Side-chain changes in a minibinder against RusA

The target is the bacterial endodeoxyribonuclease RusA: MSMIDMIELTMPWPPRVLLPNVKSHWAVKARAVKQYREACYFQALEQGARGWTEDGLISFHLVFYPPDKRVRDDDGMISAFKHGRDGIADALKINDHRFRTTFDIAPTKGGMVKVVMRGIDA

The starting minibinder is: QRYLTLNLDNLRLDEKGNLVHESSDGRIVIEGEYAAPVIVNIVARAAELRGRELSEDVRRRVEEVVREAKSLREFREKIKRIVREEYGVDIEFR

Computed backbone of the complex, before any changes:
Amino acid sequence: MSMIDMIELTMPWPPRVLLPNVKSHWAVKARAVKQYREACYFQALEQGARGWTEDGLISFHLVFYPPDKRVRDDDGMISAFKHGRDGIADALKINDHRFRTTFDIAPTKGGMVKVVMRGIDA
Amino acid sequence: QRYLTLNLDNLRLDEKGNLVHESSDGRIVIEGEYAAPVIVNIVARAAELRGRELSEDVRRRVEEVVREAKSLREFREKIKRIVREEYGVDIEFR
């Protein structure tokens, strides 16, 4: 990633089983958590996000582009994406406690989560 | 930009349809049922290069290729063809 003050990533849509209101066997959910975290780690790397050089907090803005027109709770989508955020943190080799998350929801555009990260001045 | 180059070391699709990435940091295996969203994401980014949105029909076709391709060559050829025909973007696998 060549821009020090901003990184943009496009992440896969989280599996439905990660939504908090979806009931599933604990092993199925645990597997989905692991797999989604690894998918987002991989996607961050393939998009060039391999480190973060600034100290301090990081603005972590999410734009959700749902894959269909089903009604979804916004807090459910954020909760499901938490595991993708962990994957991004893995790729950047940083602690995810540095992130300060904000979000928006766009019209349906085929199932993706766009992420914009920028250092926060103190 | 007519090209989307995947700059990924050692990424491959195994015989079971899993995405496998190997590096000095270890080996990551994304099982076939979870691999489709990764490939769909790549196709969506190709559409974006042309100012287009990923359609539901294209998404489902891509998901089917991921589930049913019997070899890495078949997978690469089918994905490249879909993206070229639908969005005019050439994907290069490395």

No experiment stands behind what follows, as the structures and the binding outcomes are all predictions.

In silico, the binder change Y87F should not alter affinity for the target. It removes a hydroxyl from the third helix, where neither ring makes steady contact with RusA. Elsewhere, the binder's I30 gains packing against the target's F42, while its E53 loses a salt bridge to the target's K109. The starting design remains the parent, the best design so far, on which the next mutant is built.

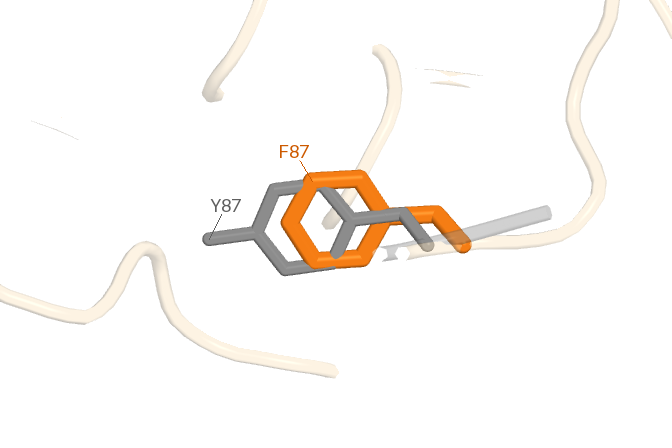
The Y87F site, with no target residue near enough to draw; in close-ups the old side chain is gray, the new one orange and target residues blue. Dashes in these pictures mark polar contacts in a single prediction; the text follows the consensus of the predictions, so the two can differ.

The double mutant D9R and E15K is compared with the parent, and its predicted binding is better. Both changes turn an acidic loop residue into a basic one, and neither position holds a steady contact with the target before or after. The binder's N41 even stops packing against the target's Q43. The contacts do not explain the gain, and neither change can be credited alone. Both are carried forward.

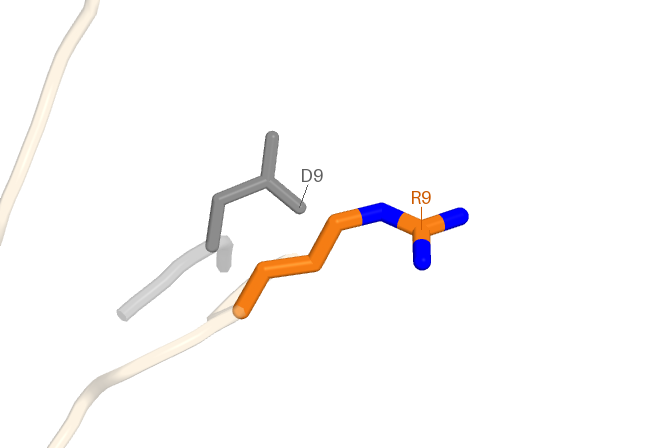
The D9R site, with no target residue near enough to draw.

For D25R, the prediction is enhanced affinity. The aspartate, in a binder loop, only grazes the target's Y41. The longer arginine packs against the target's L45 and K93 and forms a hydrogen bond to the backbone of its A91. Arginine offers both a greasy stem and a hydrogen-bonding tip, and together these apparently outweigh the nearby positive charge of K93. This mutant becomes the parent.

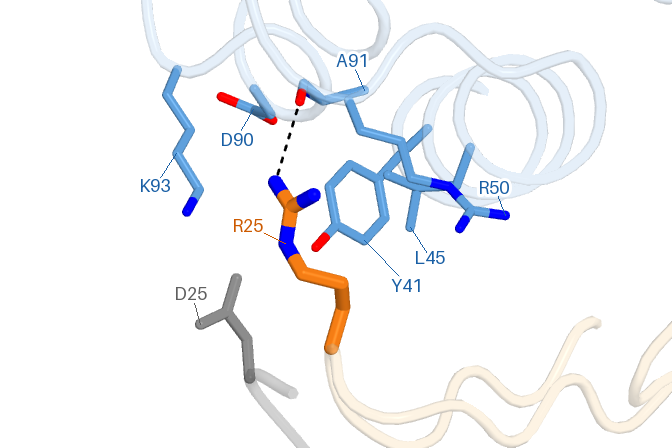
D25R with the target's Y41, L45, R50, D90, A91 and K93.

Consider N41E, which is expected to leave binding about the same. The asparagine, in the binder's first helix, packs against the target's T10, M11 and P12 and forms hydrogen bonds to the T10 backbone and to Q43. Glutamate keeps that packing and the Q43 bond, but trades the backbone bond for one to the target's Q47. One polar arrangement seems to be worth about as much as the other, and the parent keeps N41.

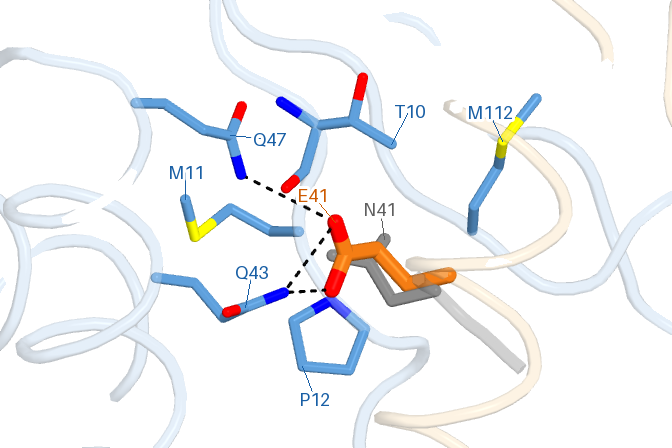
N41E with the target's T10, M11, P12, Q43, Q47 and M112.

In the model, E53Y should make little difference to affinity. In the parent, this loop glutamate packs against the target's T108 and forms a hydrogen bond to it. Tyrosine lies instead against the target's Y65 and M112, reasonable partners for an aromatic ring. The new packing may simply repay the lost polar contact, and the change is not kept.

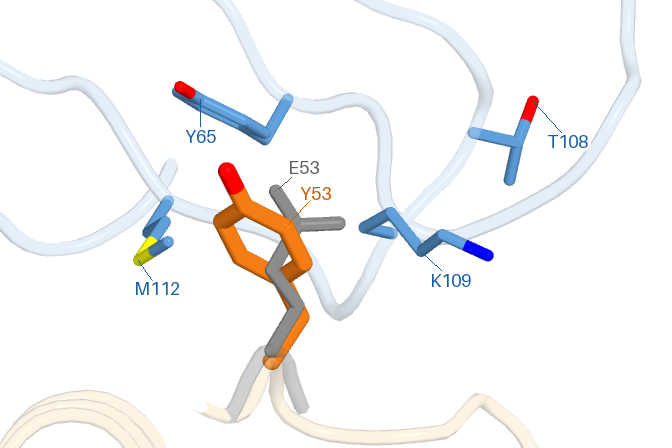
E53Y with the target's Y65, T108, K109 and M112.

Set against the parent, E56K has equivalent predicted binding. The glutamate, in the binder's second helix, rests against the target's D68, whereas lysine only brushes the target's P67 and T108. Reversing a charge beside an aspartate might look attractive, but no salt bridge forms. The parent stays as it is.

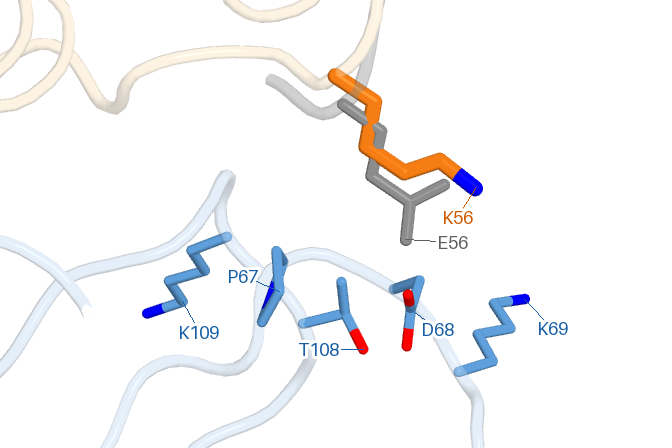
E56K with the target's P67, D68, K69, T108 and K109.

L8I is predicted to reduce affinity. This binder loop position lies at the fringe of the interface, with leucine just reaching the target's E46 and isoleucine just reaching its F42. Elsewhere, the binder's I30 loses its packing against the target's E38. Branching closer to the backbone may disturb the local fit, although such faint contacts explain little. L8 is retained.

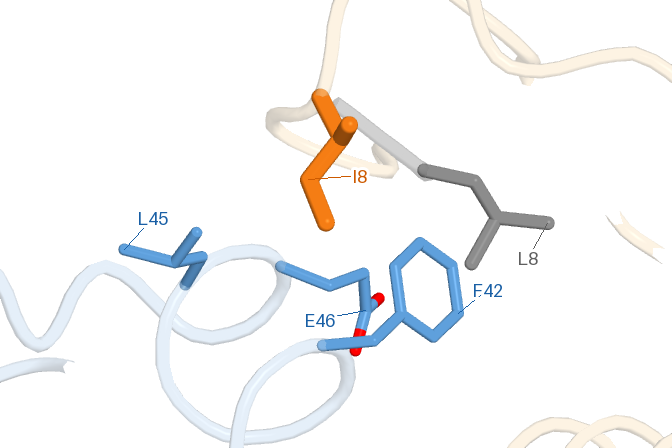
L8I with the target's F42, L45 and E46, the old binder laid onto the new pose.

Take L13R, which is computed to improve binding. The position is in the binder's second strand, and neither leucine nor arginine makes steady contact with the target. No other contact shifts, so the interface offers no explanation. An effect on the binder's own fold or surface is possible, but remains a guess. The mutant becomes the new parent.

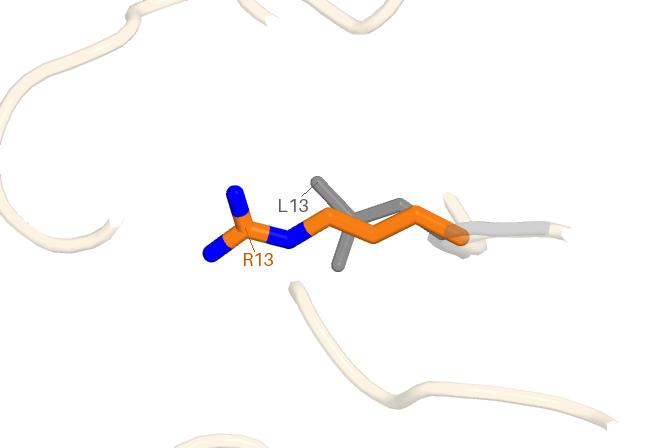
The L13R site, with no target residue near enough to draw.

In silico, R25L together with E53F should greatly lower affinity. In this parent, R25 packs against the target's L45 and K93 and forms hydrogen bonds to the backbone of its R50 and A91. Leucine cannot make those bonds and keeps only a glancing contact with K93. At binder position 53, glutamate now hardly reaches the target's Y65, while phenylalanine packs against Y65, T108 and M112. Since an aromatic residue was tolerated there in E53Y, losing the arginine is the likelier cause, though this mutant does not separate the two. Neither change is kept.

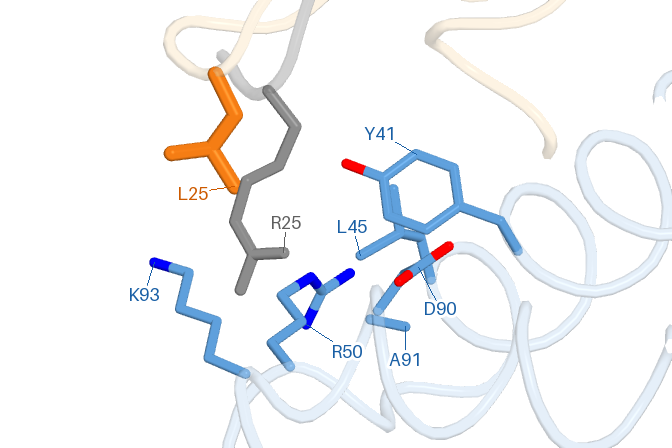
R25L with the target's Y41, L45, R50, D90, A91 and K93.

When L54V is compared with the parent, its modelled binding is far worse. The loop leucine packs against the target's G110, where the absence of a side chain lets a partner approach the backbone closely. Valine, one carbon shorter, scarcely reaches it. Farther away, the binder's H21 loses its hydrogen bond and packing with the target's E46, and its I30 leaves the target's E38. This suggests that the reach of leucine helps to seat the whole binder, and L54 stays.

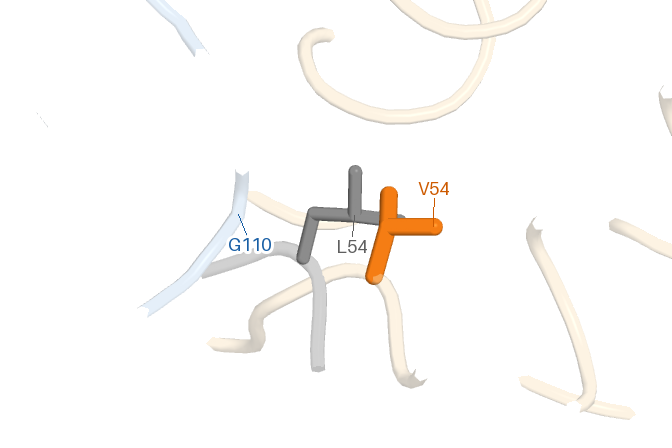
L54V with the target's G110.

For the pair I42F and E56R, the prediction is sharply reduced affinity. In the binder's first helix, I42 is only marginally in contact with the target's Q43, while the new phenylalanine presses against the target's F42, Q43 and E46. Position 56 grazes the target's P67 as either glutamate or arginine. Meanwhile, the binder's H21 loses the target's E46, and its R25 stops packing against the target's K93. The ring may crowd out established contacts, a reading consistent with the harmless E56K, but neither change is tested alone. The parent is unchanged.

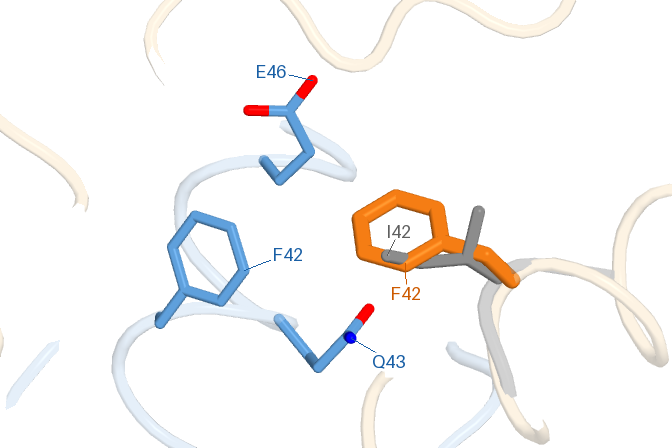
The binder's I42F with the target's F42, Q43 and E46.

Consider H21W with E31N, a combination expected to worsen binding greatly. In the parent, H21 on the third strand packs against the target's F42 and E46 and forms a hydrogen bond to E46. The binder's loop residue E31 makes a salt bridge to the target's R31, packs against its Q35 and bonds to Q35 through the backbone. The mutant cannot be placed reliably on the target, so its contacts are unknown. Tryptophan may be too large, and neutral asparagine cannot form the salt bridge; either or both could be responsible. Both are discarded.

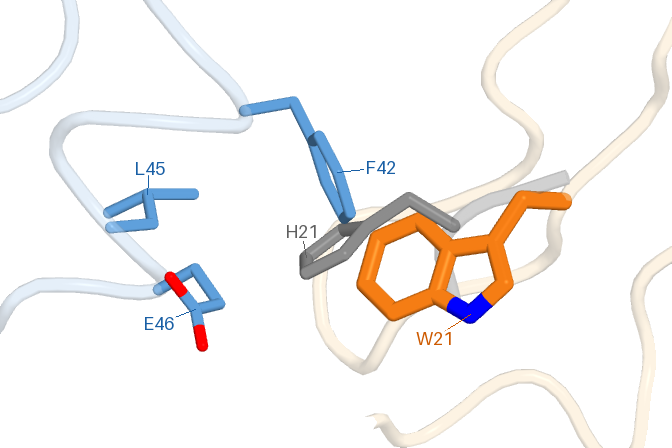
H21W with the target's F42, L45 and E46.

In the model, N41F should lower affinity substantially. Phenylalanine retains the packing against the target's T10, M11 and P12 and extends it to Q43 and M112, but cannot supply the asparagine's hydrogen bond to the T10 backbone. The binder's E48 also loses its bond to the target's T10, and its R59 no longer packs against the target's P67. Glutamate gave up the same backbone bond without penalty, so the trouble is more probably a bulky, nonpolar ring at a site suited to smaller polar groups. N41 is retained.

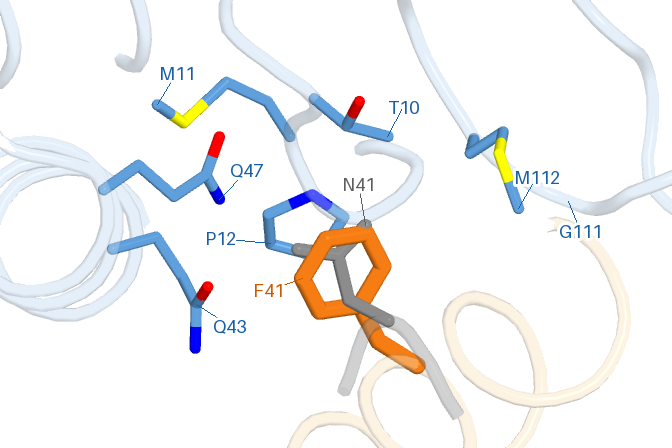
N41F with the target's T10, M11, P12, Q43, Q47, G111 and M112.

The mutant carrying V38T and R45K is weighed against the parent, and its predicted binding is much worse. Both positions are in the binder's first helix. V38 packs against the target's F42, while R45 packs against the target's T10 and Q47 and forms a hydrogen bond to its Q43. No dependable bound structure emerges for the mutant. Threonine would put a hydroxyl into a hydrophobic contact, and lysine keeps the charge without arginine's broad hydrogen-bonding head, but their shares in the loss cannot be told apart. Neither is carried forward.

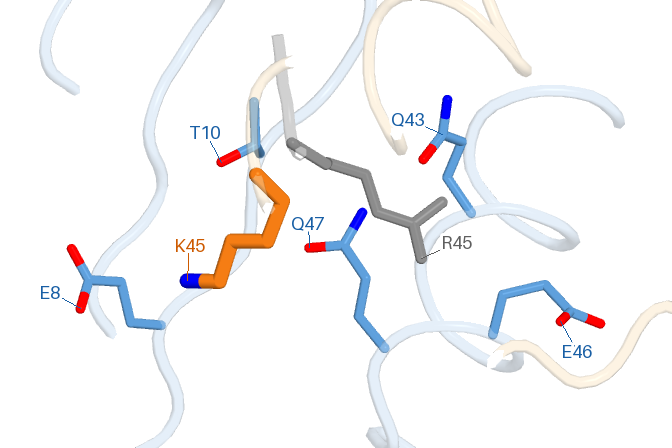
R45K with the target's E8, T10, Q43, E46 and Q47.

E31F is predicted to reduce affinity severely. It removes the binder glutamate that pairs with the target's R31 and lies against its Q35, and again the model finds no convincing way to dock the binder. Here the change stands alone, so the position itself matters. Both replacements tried lack the negative charge, which points to the salt bridge, although the ring's bulk could also contribute. The parent keeps E31.

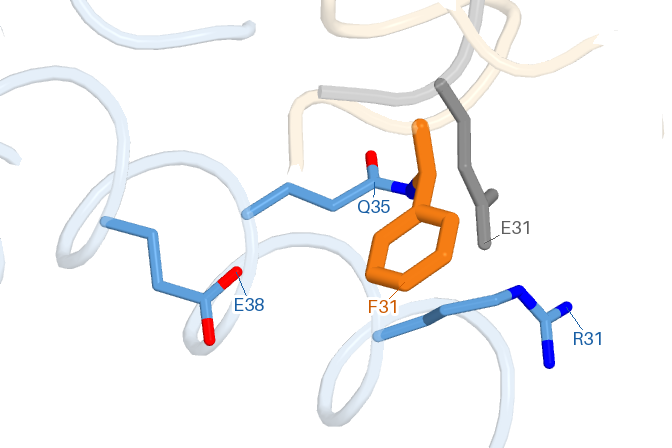
E31F with the target's R31, Q35 and E38.

Take E33D, which is computed to make binding far worse. Both acids, at the start of the binder's first helix, form a salt bridge with the target's R31. The losses lie elsewhere, as the binder's H21 parts from the target's E46 and its I28 from the target's E38, and new contacts from the binder's L8 and R45 to E46 evidently do not compensate. Holding the bridge with a shorter side chain may pull the binder out of position. The change is not kept.

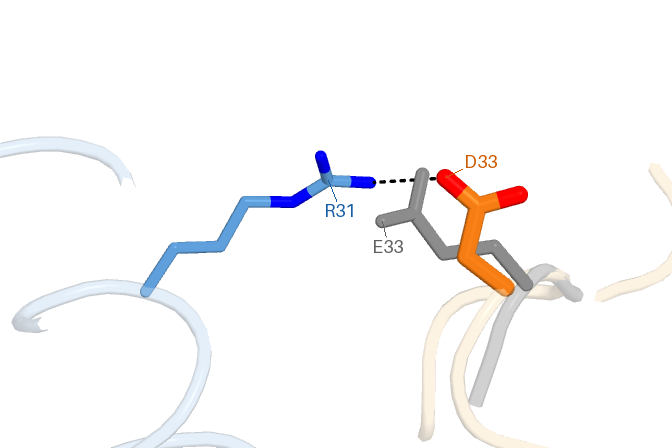
E33D with the target's R31.

The best design overall carries D9R, L13R, E15K and D25R. It has a confidently modelled interface and is predicted to bind far better than the starting design.

Its sequence is: QRYLTLNLRNLRRDKKGNLVHESSRGRIVIEGEYAAPVIVNIVARAAELRGRELSEDVRRRVEEVVREAKSLREFREKIKRIVREEYGVDIEFR

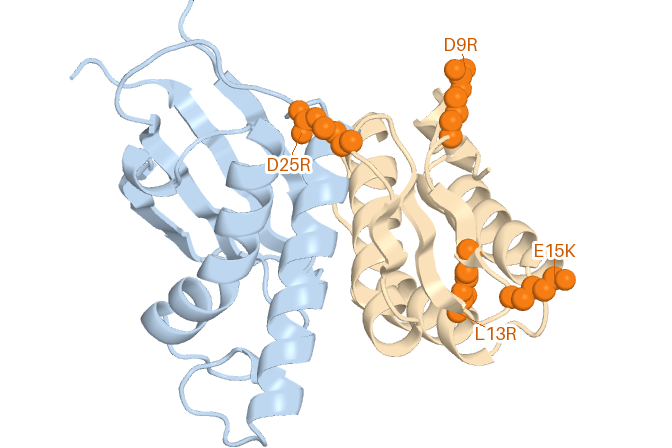
The final complex, with the target pale blue, the binder pale orange and the side chains that differ from the start as orange spheres.

The predictions favor a binder that covers the target's F42 with moderately sized side chains, here L11, H21, I30 and V38, with H21 also bonding to the target's E46. On one side, they favor glutamates at binder positions 31 and 33 facing the target's R31, with the binder's Y34 packed alongside. Along the first helix, they favor a compact polar residue at 41, and the binder's R45 and E48 add polar contacts around the target's T10, Q43 and K114. At the edges, they favor arginine at 25, reaching the target's backbone at R50 and A91, and leucine at 54 against its G110. Basic residues at 9, 13 and 15 accompany predicted gains without steady target contact, while 53, 56 and 87 tolerate the single changes tried.

The predictions disfavor shortening the side chains at 33 and 54, isoleucine at 8, and phenylalanine at 31 or 41. On the less certain evidence of paired changes, they also disfavor large rings at 21 and 42 and replacing R25, V38 or R45. On this surface, added packing does not by itself improve predicted binding, and even a conservative change can cost contacts some distance away.